The target is a DUF4286 domain-containing protein from Flavobacteriales.

Target sequence: MSILSITFHSTENIKNDWENYLENELHQMVENLFDVEKYILSEVNSEMINEGTNTNLLLVFDDDEKRLDFLEIEIKNIEERITEKFGEEVMVFVTFLNPRKSRF

Starting minibinder, the first baseline: MSLQERVDELLKELREFKNSDNLRRFEIAFGIIVAFMKEPSFSKELVEQVISALREVFNEFEVEQLKEKLWKVYDKKNS

Predicted complex (target, then binder):
């Protein structure tokens, strides 16, 4: 089991537009992603950012190979779609998470 | 508070997450980038100071993304 963590940072200027996008469009985009076994979409509660919001999308893959393939192909597509709609008002950041323990 | 002072404060907090998988470290890094976005100008030296500190906390893949965002902010203000 391999995890890809995608964090979206949206500025205060587009907060409402971002919330609408999450509810109406991003959910559908994630459902259409190939080879993603499970996902968790979360709002990040934080006080470190002066303004704006963080949204986290955890993508679960069966193995490291599927995660790497996703990174090489689909991450660019996700970034392009976000940039097309929001420009620089939404930043996209990607990191790998390696599970140590889990219970479902 | 000056940009330098704000960056120093955020970097101090960031270093508490060295060797950690805690997502909090990304929130701090975004806070640094936002601080640079709000400032009308800043030096290359401050950007390089931040990148050096980021390497203490983030792996190479993560640092390259943050570095790219920081330099994009710098280039936009000097174009």
């Amino acid at each position: 089991m391999s995890i890809l963590s995608i964090t979206f940072h949206s500025t205060e200027n587009i907060k409402n537009d971002w919330e609408n996008y999450l509810e109406n469009e991003l959910h559908q985009m994630v459902e259409n992603l190939f080879d993603v076994e499970k996902y968790i979409l979360s709002e990040v509660n934080s006080e470190m950012i002066n303004e704006g919001t963080n949204t986290n999308l955890l993508l679960v893959f069966d193995d490291d190979e599927k995660r790497l393939d996703f990174l090489e192909i689909e991450i660019k597509n996700i970034e392009e779609r976000i940039t097309e709609k929001f420009g620089e008002e939404v930043m996209v950041f990607v990191t790998f998470l390696n599970p140590r323990k889990s219970r479902f | 508070m000056s940009l330098q002072e704000r960056v120093d404060e955020l970097l101090k907090e960031l270093r508490e997450f060295k060797n950690s998988d805690n997502l909090r470290r990304f929130e701090i890094a975004f806070g640094i980038i936002v601080a640079f976005m709000k400032e009308p100008s800043f030096s290359k030296e401050l950007v390089e100071q931040v990148i050096s500190a980021l390497r203490e906390v983030f792996n190479e893949f993560e640092v390259e993304q943050l570095k790219e965002k920081l330099w994009k902010v710098y280039d936009k203000k000097n174009s």

All structures and binding outcomes here are computed predictions, with no measurements behind them.

Could K76R boost the binder's affinity for the target?

Result: No, predicted binding stays level. Lys76, in binder helix 4, forms a salt bridge with Glu88 in a target loop. Arginine keeps the charge and the bridge, and its added packing against Glu88 brings no clear benefit.

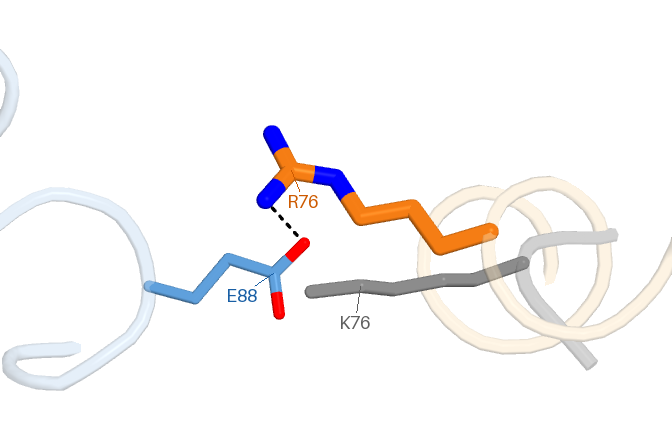
K76R beside target Glu88, with the old side chain in gray, the new one in orange and the target residue in blue. Dashes in these pictures mark polar contacts in a single prediction; only those that persist from model to model count as bonds in the text.

Is binding to the target worse or better with R24W?

Result: Neither; it is predicted to be about the same. Arg24, in binder helix 2, rests against target Met48. Tryptophan also reaches target Ser46, and binder Glu27 gains a hydrogen bond to target Asn54, but these extra contacts give no advantage.

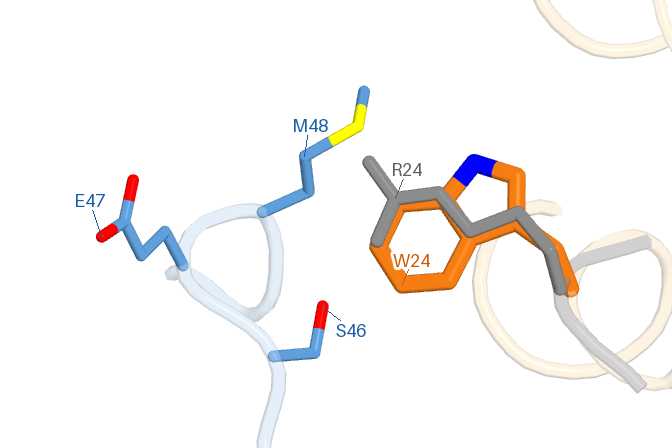
R24W with target Ser46, Glu47 and Met48.

True or false: relative to the baseline, F61V would favor binding.

Result: False; it is predicted to disfavor binding. Phe61, in binder helix 4, lies against Val94 on a target strand. The valine variant cannot be placed reliably on the target, perhaps because the shorter side chain does not reach this nonpolar surface.

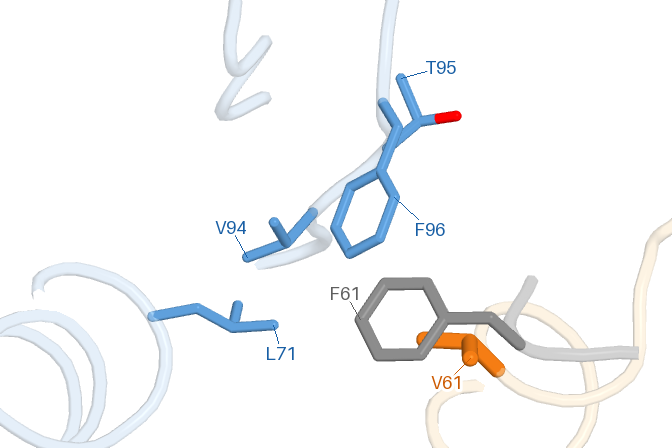
F61V with target Leu71, Val94, Thr95 and Phe96.

Is the interaction likely to be reinforced by K38T?

Result: No, it is expected to stay as it is. Lys38, in binder helix 2, makes a salt bridge with target Glu51, whereas threonine has no lasting contact. This charge pair appears dispensable.

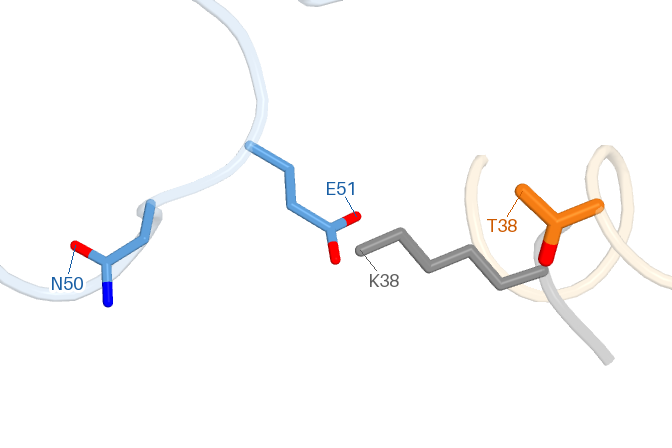
K38T near target Asn50 and Glu51.

Could E62Q strengthen binding to the target?

Result: No, it reduces predicted binding. Glu62, in binder helix 4, touches target Phe93 and hydrogen-bonds to target Thr95. With glutamine, the binding arrangement becomes uncertain. The two side chains are similar in size, which suggests that the charged carboxylate matters.

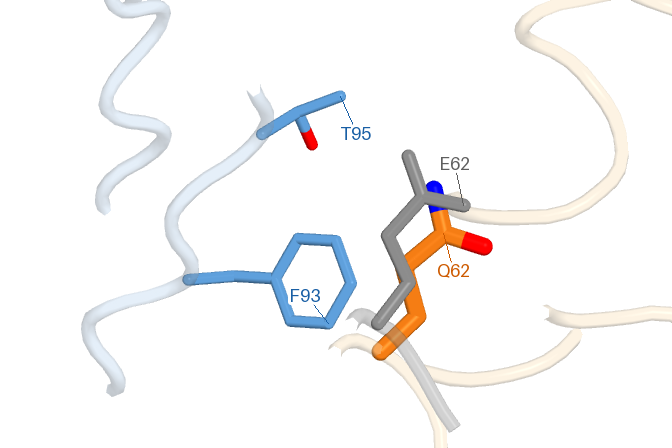
E62Q with target Phe93 and Thr95.

Is binding worse or better with Q65L?

Result: Far worse, by prediction. Gln65, in binder helix 4, lies along target Phe93 and Val94 and hydrogen-bonds to the Val94 backbone. Leucine yields no dependable model of the complex. Its side chain cannot make that bond, a plausible reason for the drop.

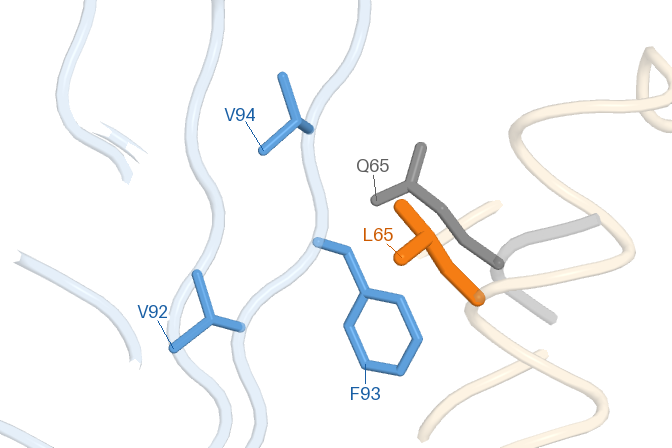
Q65L with target Val92, Phe93 and Val94.

True or false: I33E would favor binding over the baseline.

Result: False; predicted binding weakens. Ile33, in binder helix 2, makes a hydrophobic contact with target Met91. The glutamate variant's placement is unclear, but burying a charge against methionine would probably be costly.

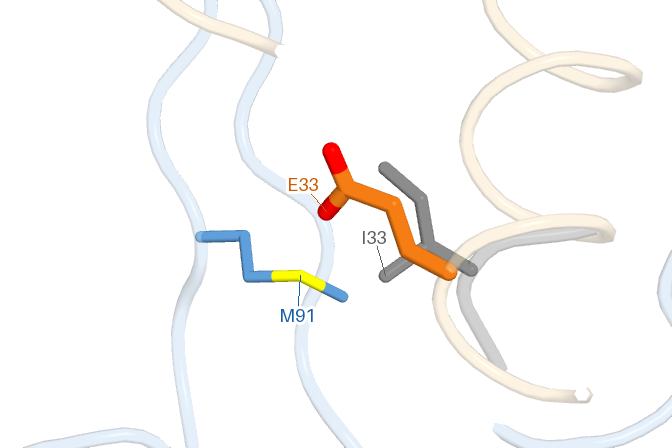
I33E beside target Met91.

Is F61E likely to reinforce the interaction?

Result: No, it is expected to undermine it. A carboxylate replaces the binder ring that met target Val94, and no trustworthy arrangement emerges. Since valine also fares worse, position 61 seems to need both size and nonpolar character.

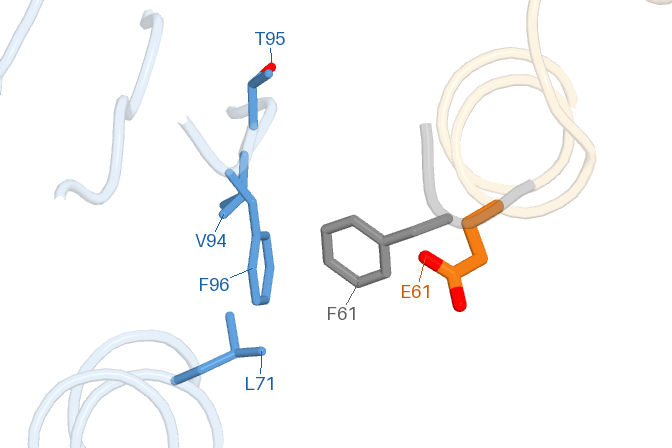
F61E with target Leu71, Val94, Thr95 and Phe96.

Could F30L raise the binder's affinity?

Result: No, computed binding stays level. Phe30, in binder helix 2, covers target Thr7, His9 and Phe93. Leucine trades Thr7 for target Met91 and keeps the others, while binder Glu27 picks up target Met48. Another sizable hydrophobic residue can apparently stand in for this ring.

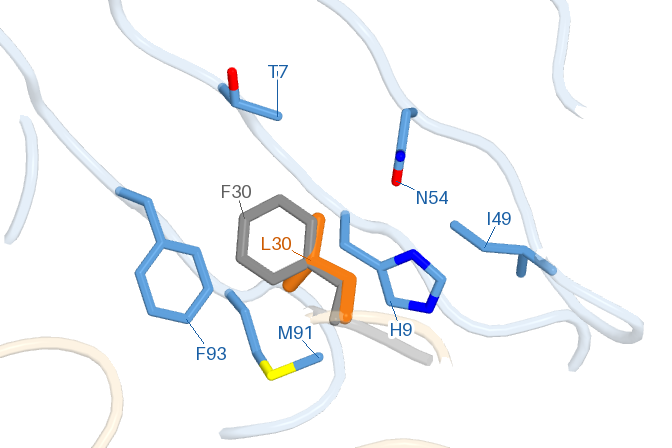
F30L with target residues including Thr7, His9, Met91 and Phe93.

Does V34H make binding worse or better?

Result: Neither; the prediction is essentially unchanged. Val34, in binder helix 2, touches target His9. Histidine instead meets target Glu51 and hydrogen-bonds to its backbone, so one contact may compensate for the other.

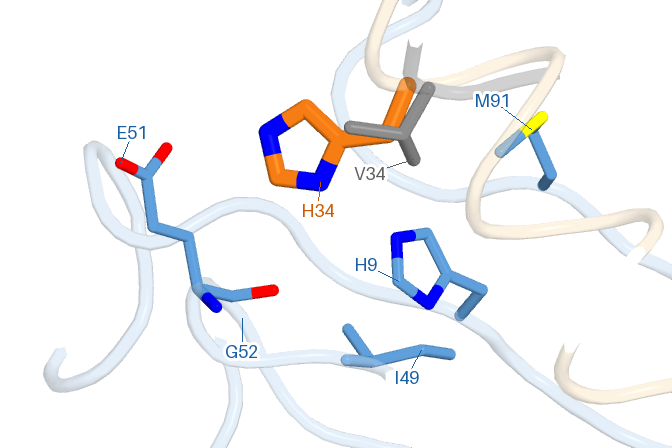
V34H with target residues including His9, Ile49 and Glu51.

True or false: compared with the baseline, L66F would favor binding.

Result: False; modelled binding is unaffected. Leu66, in binder helix 4, sits against target Phe93, and phenylalanine does the same without finding another partner.

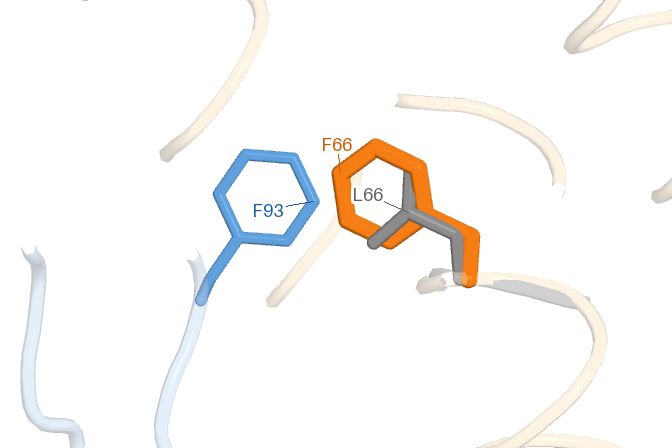
L66F beside target Phe93.

Is the interaction likely to be reinforced by N22H?

Result: Yes, the predicted gain is large. Asn22, in binder helix 2, has no persistent target contact. Histidine hydrogen-bonds to target Ser5 and nestles against Ser5, Thr95 and Leu97, while binder Leu23 gains contacts with target Val44 and Asn56. A ring offering both a flat face and polar nitrogens probably suits this mixed patch of strand residues. The N22H variant becomes the baseline.

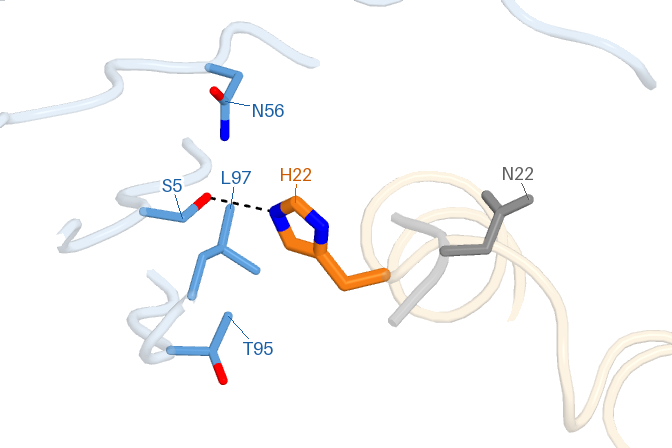
N22H with target Ser5, Asn56, Thr95 and Leu97.

Could L23M boost affinity for the target?

Result: No, it lowers predicted affinity. In binder helix 2, methionine keeps Leu23's contacts with target Val44 and Asn56 and adds target Thr7. Binder Lys76 also gains packing against target Glu88. The contacts do not explain the loss.

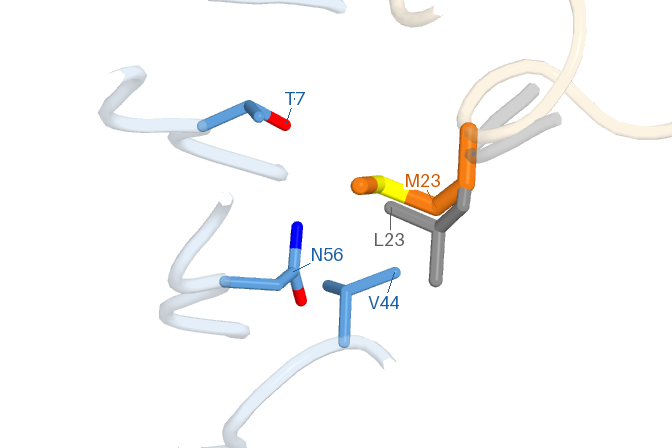
L23M with target Thr7, Val44 and Asn56.

Is binding worse or better with L23D?

Result: Much worse, as computed. Aspartate gives up the leucine's contacts with target Val44 and Asn56. Binder His22 also loses its hydrogen bond to target Ser5 and its packing against Ser5 and Thr95. A short, charged side chain here seems to unseat its neighbour too.

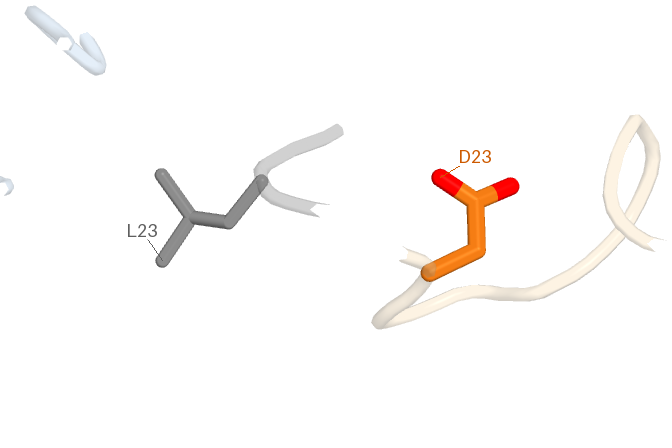
L23D, with the old binder laid onto the new pose and no target residue close enough to draw.

True or false: relative to the baseline, V34I would favor binding.

Result: False; predicted binding is about the same. Isoleucine touches target His9 just as valine does. Together with V34H, this suggests that binder position 34 is tolerant.

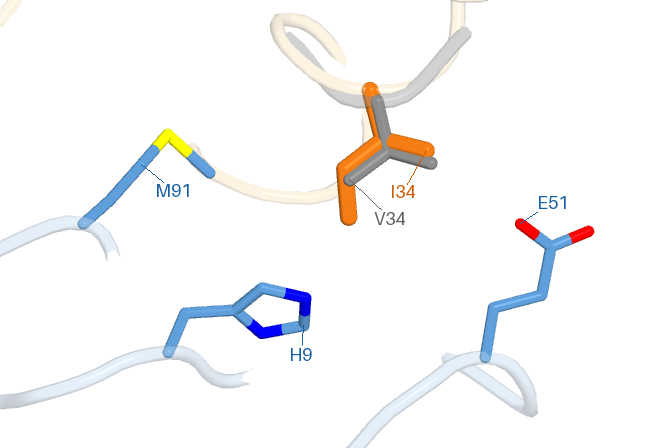
V34I with target His9, Glu51 and Met91.

Is F26Y likely to strengthen the interaction?

Result: No, it is expected to leave it as is. Phe26, in binder helix 2, leans on target Phe93 and Thr95. Tyrosine keeps the Phe93 contact and hydrogen-bonds to Thr95 and the target's Val94 backbone. Those bonds may only repay the cost of stripping water from the hydroxyl.

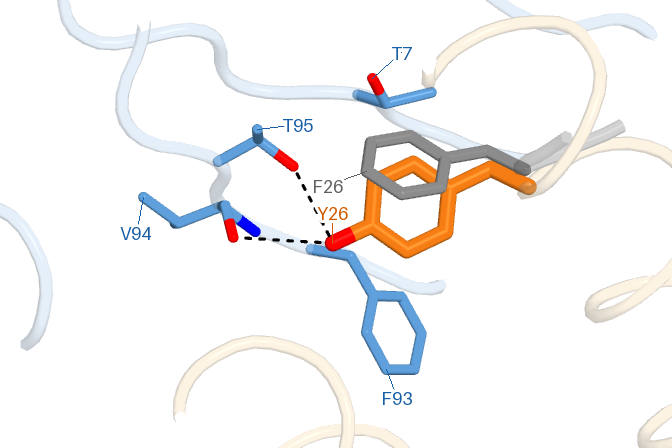
F26Y with target Thr7, Phe93, Val94 and Thr95.

Could K69V tighten the binder's hold on the target?

Result: No, modelled binding stays level. Lys69, in binder helix 4, runs along target Met91 and hydrogen-bonds to the backbone of target Val92. Valine exchanges these for a nonpolar contact with target Phe93, apparently an even trade.

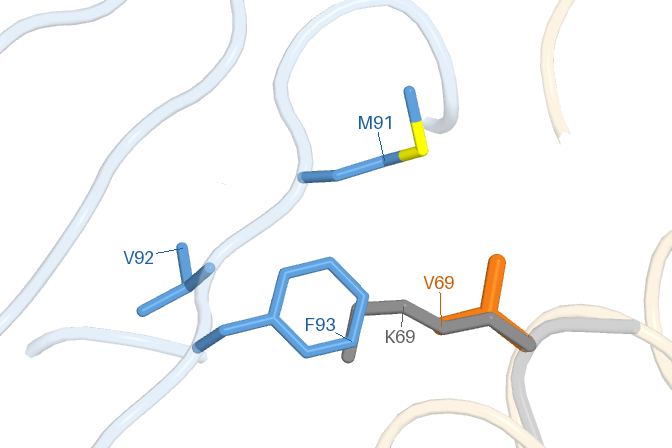
K69V with target Met91, Val92 and Phe93.

Is binding to the target worse or better with F26A?

Result: Better, by prediction. Alanine keeps the contact with target Phe93 and swaps target Thr95 for Thr7. Binder Phe30 gains target Phe8 and Val92 while losing Asn54, and Phe58, in a binder loop, reaches target Phe93. Binder His22 loses its packing against target Ser5 and Thr95. Removing bulk, which tyrosine retains, may let the surrounding residues settle more favorably. The baseline becomes N22H+F26A.

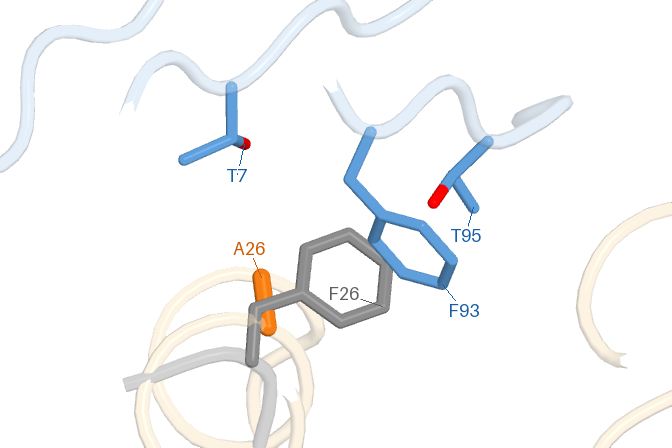
F26A with target Thr7, Phe93 and Thr95.

True or false: relative to this baseline, E27A would favor binding.

Result: True; predicted binding improves. Glu27, in binder helix 2, hydrogen-bonds to target Ser46, whereas alanine rests against target Met48. Binder His22 recovers its packing with target Ser5 and Thr95, and binder Val34 meets target His9. Meanwhile, binder Ala26 and Phe30 lose target Thr7 and Val92, respectively. A small nonpolar group may fit beside methionine better than a carboxylate does. The mutation is carried forward.

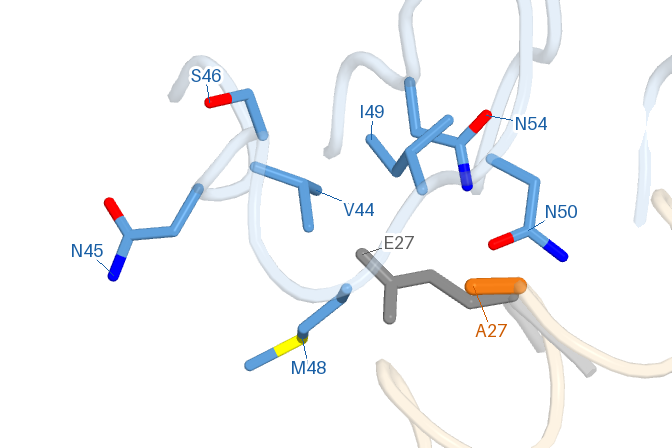
E27A with target residues including Ser46, Met48 and Asn54.

The best variant overall is N22H+F26A+E27A, which has a confidently modelled interface and is predicted to bind far better than the start.

Final sequence: MSLQERVDELLKELREFKNSDHLRRAAIAFGIIVAFMKEPSFSKELVEQVISALREVFNEFEVEQLKEKLWKVYDKKNS

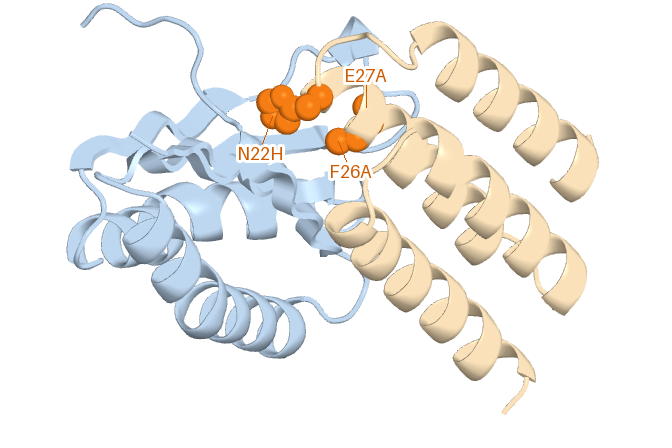
The whole final complex, with the target in pale blue, the binder in pale orange and the side chains that differ from the start as orange spheres.

Against this target, the predictions favor two binder helices covering the strands around target Phe93. On binder helix 2, they favor histidine at 22 to engage target Ser5, Thr95 and Leu97, leucine at 23 against target Val44 and Asn56, and small alanines at 26 and 27. Hydrophobic residues suit binder positions 30 and 33, near target Met91, with either phenylalanine or leucine serving at 30.

On binder helix 4, they favor the large nonpolar Phe61 against target Leu71, Val94 and Phe96, along with Glu62 and Gln65 to hydrogen-bond to target Thr95 and the Val94 backbone, respectively. Binder positions 24, 34, 38, 66, 69 and 76 tolerate the mutations tried.

The predictions argue against acidic residues at binder positions 23, 33 and 61, methionine at 23, valine at 61, glutamine at 62 and leucine at 65. They also caution against adding bulk simply to gain contacts, since at 26 and 27 the smaller side chain fares better.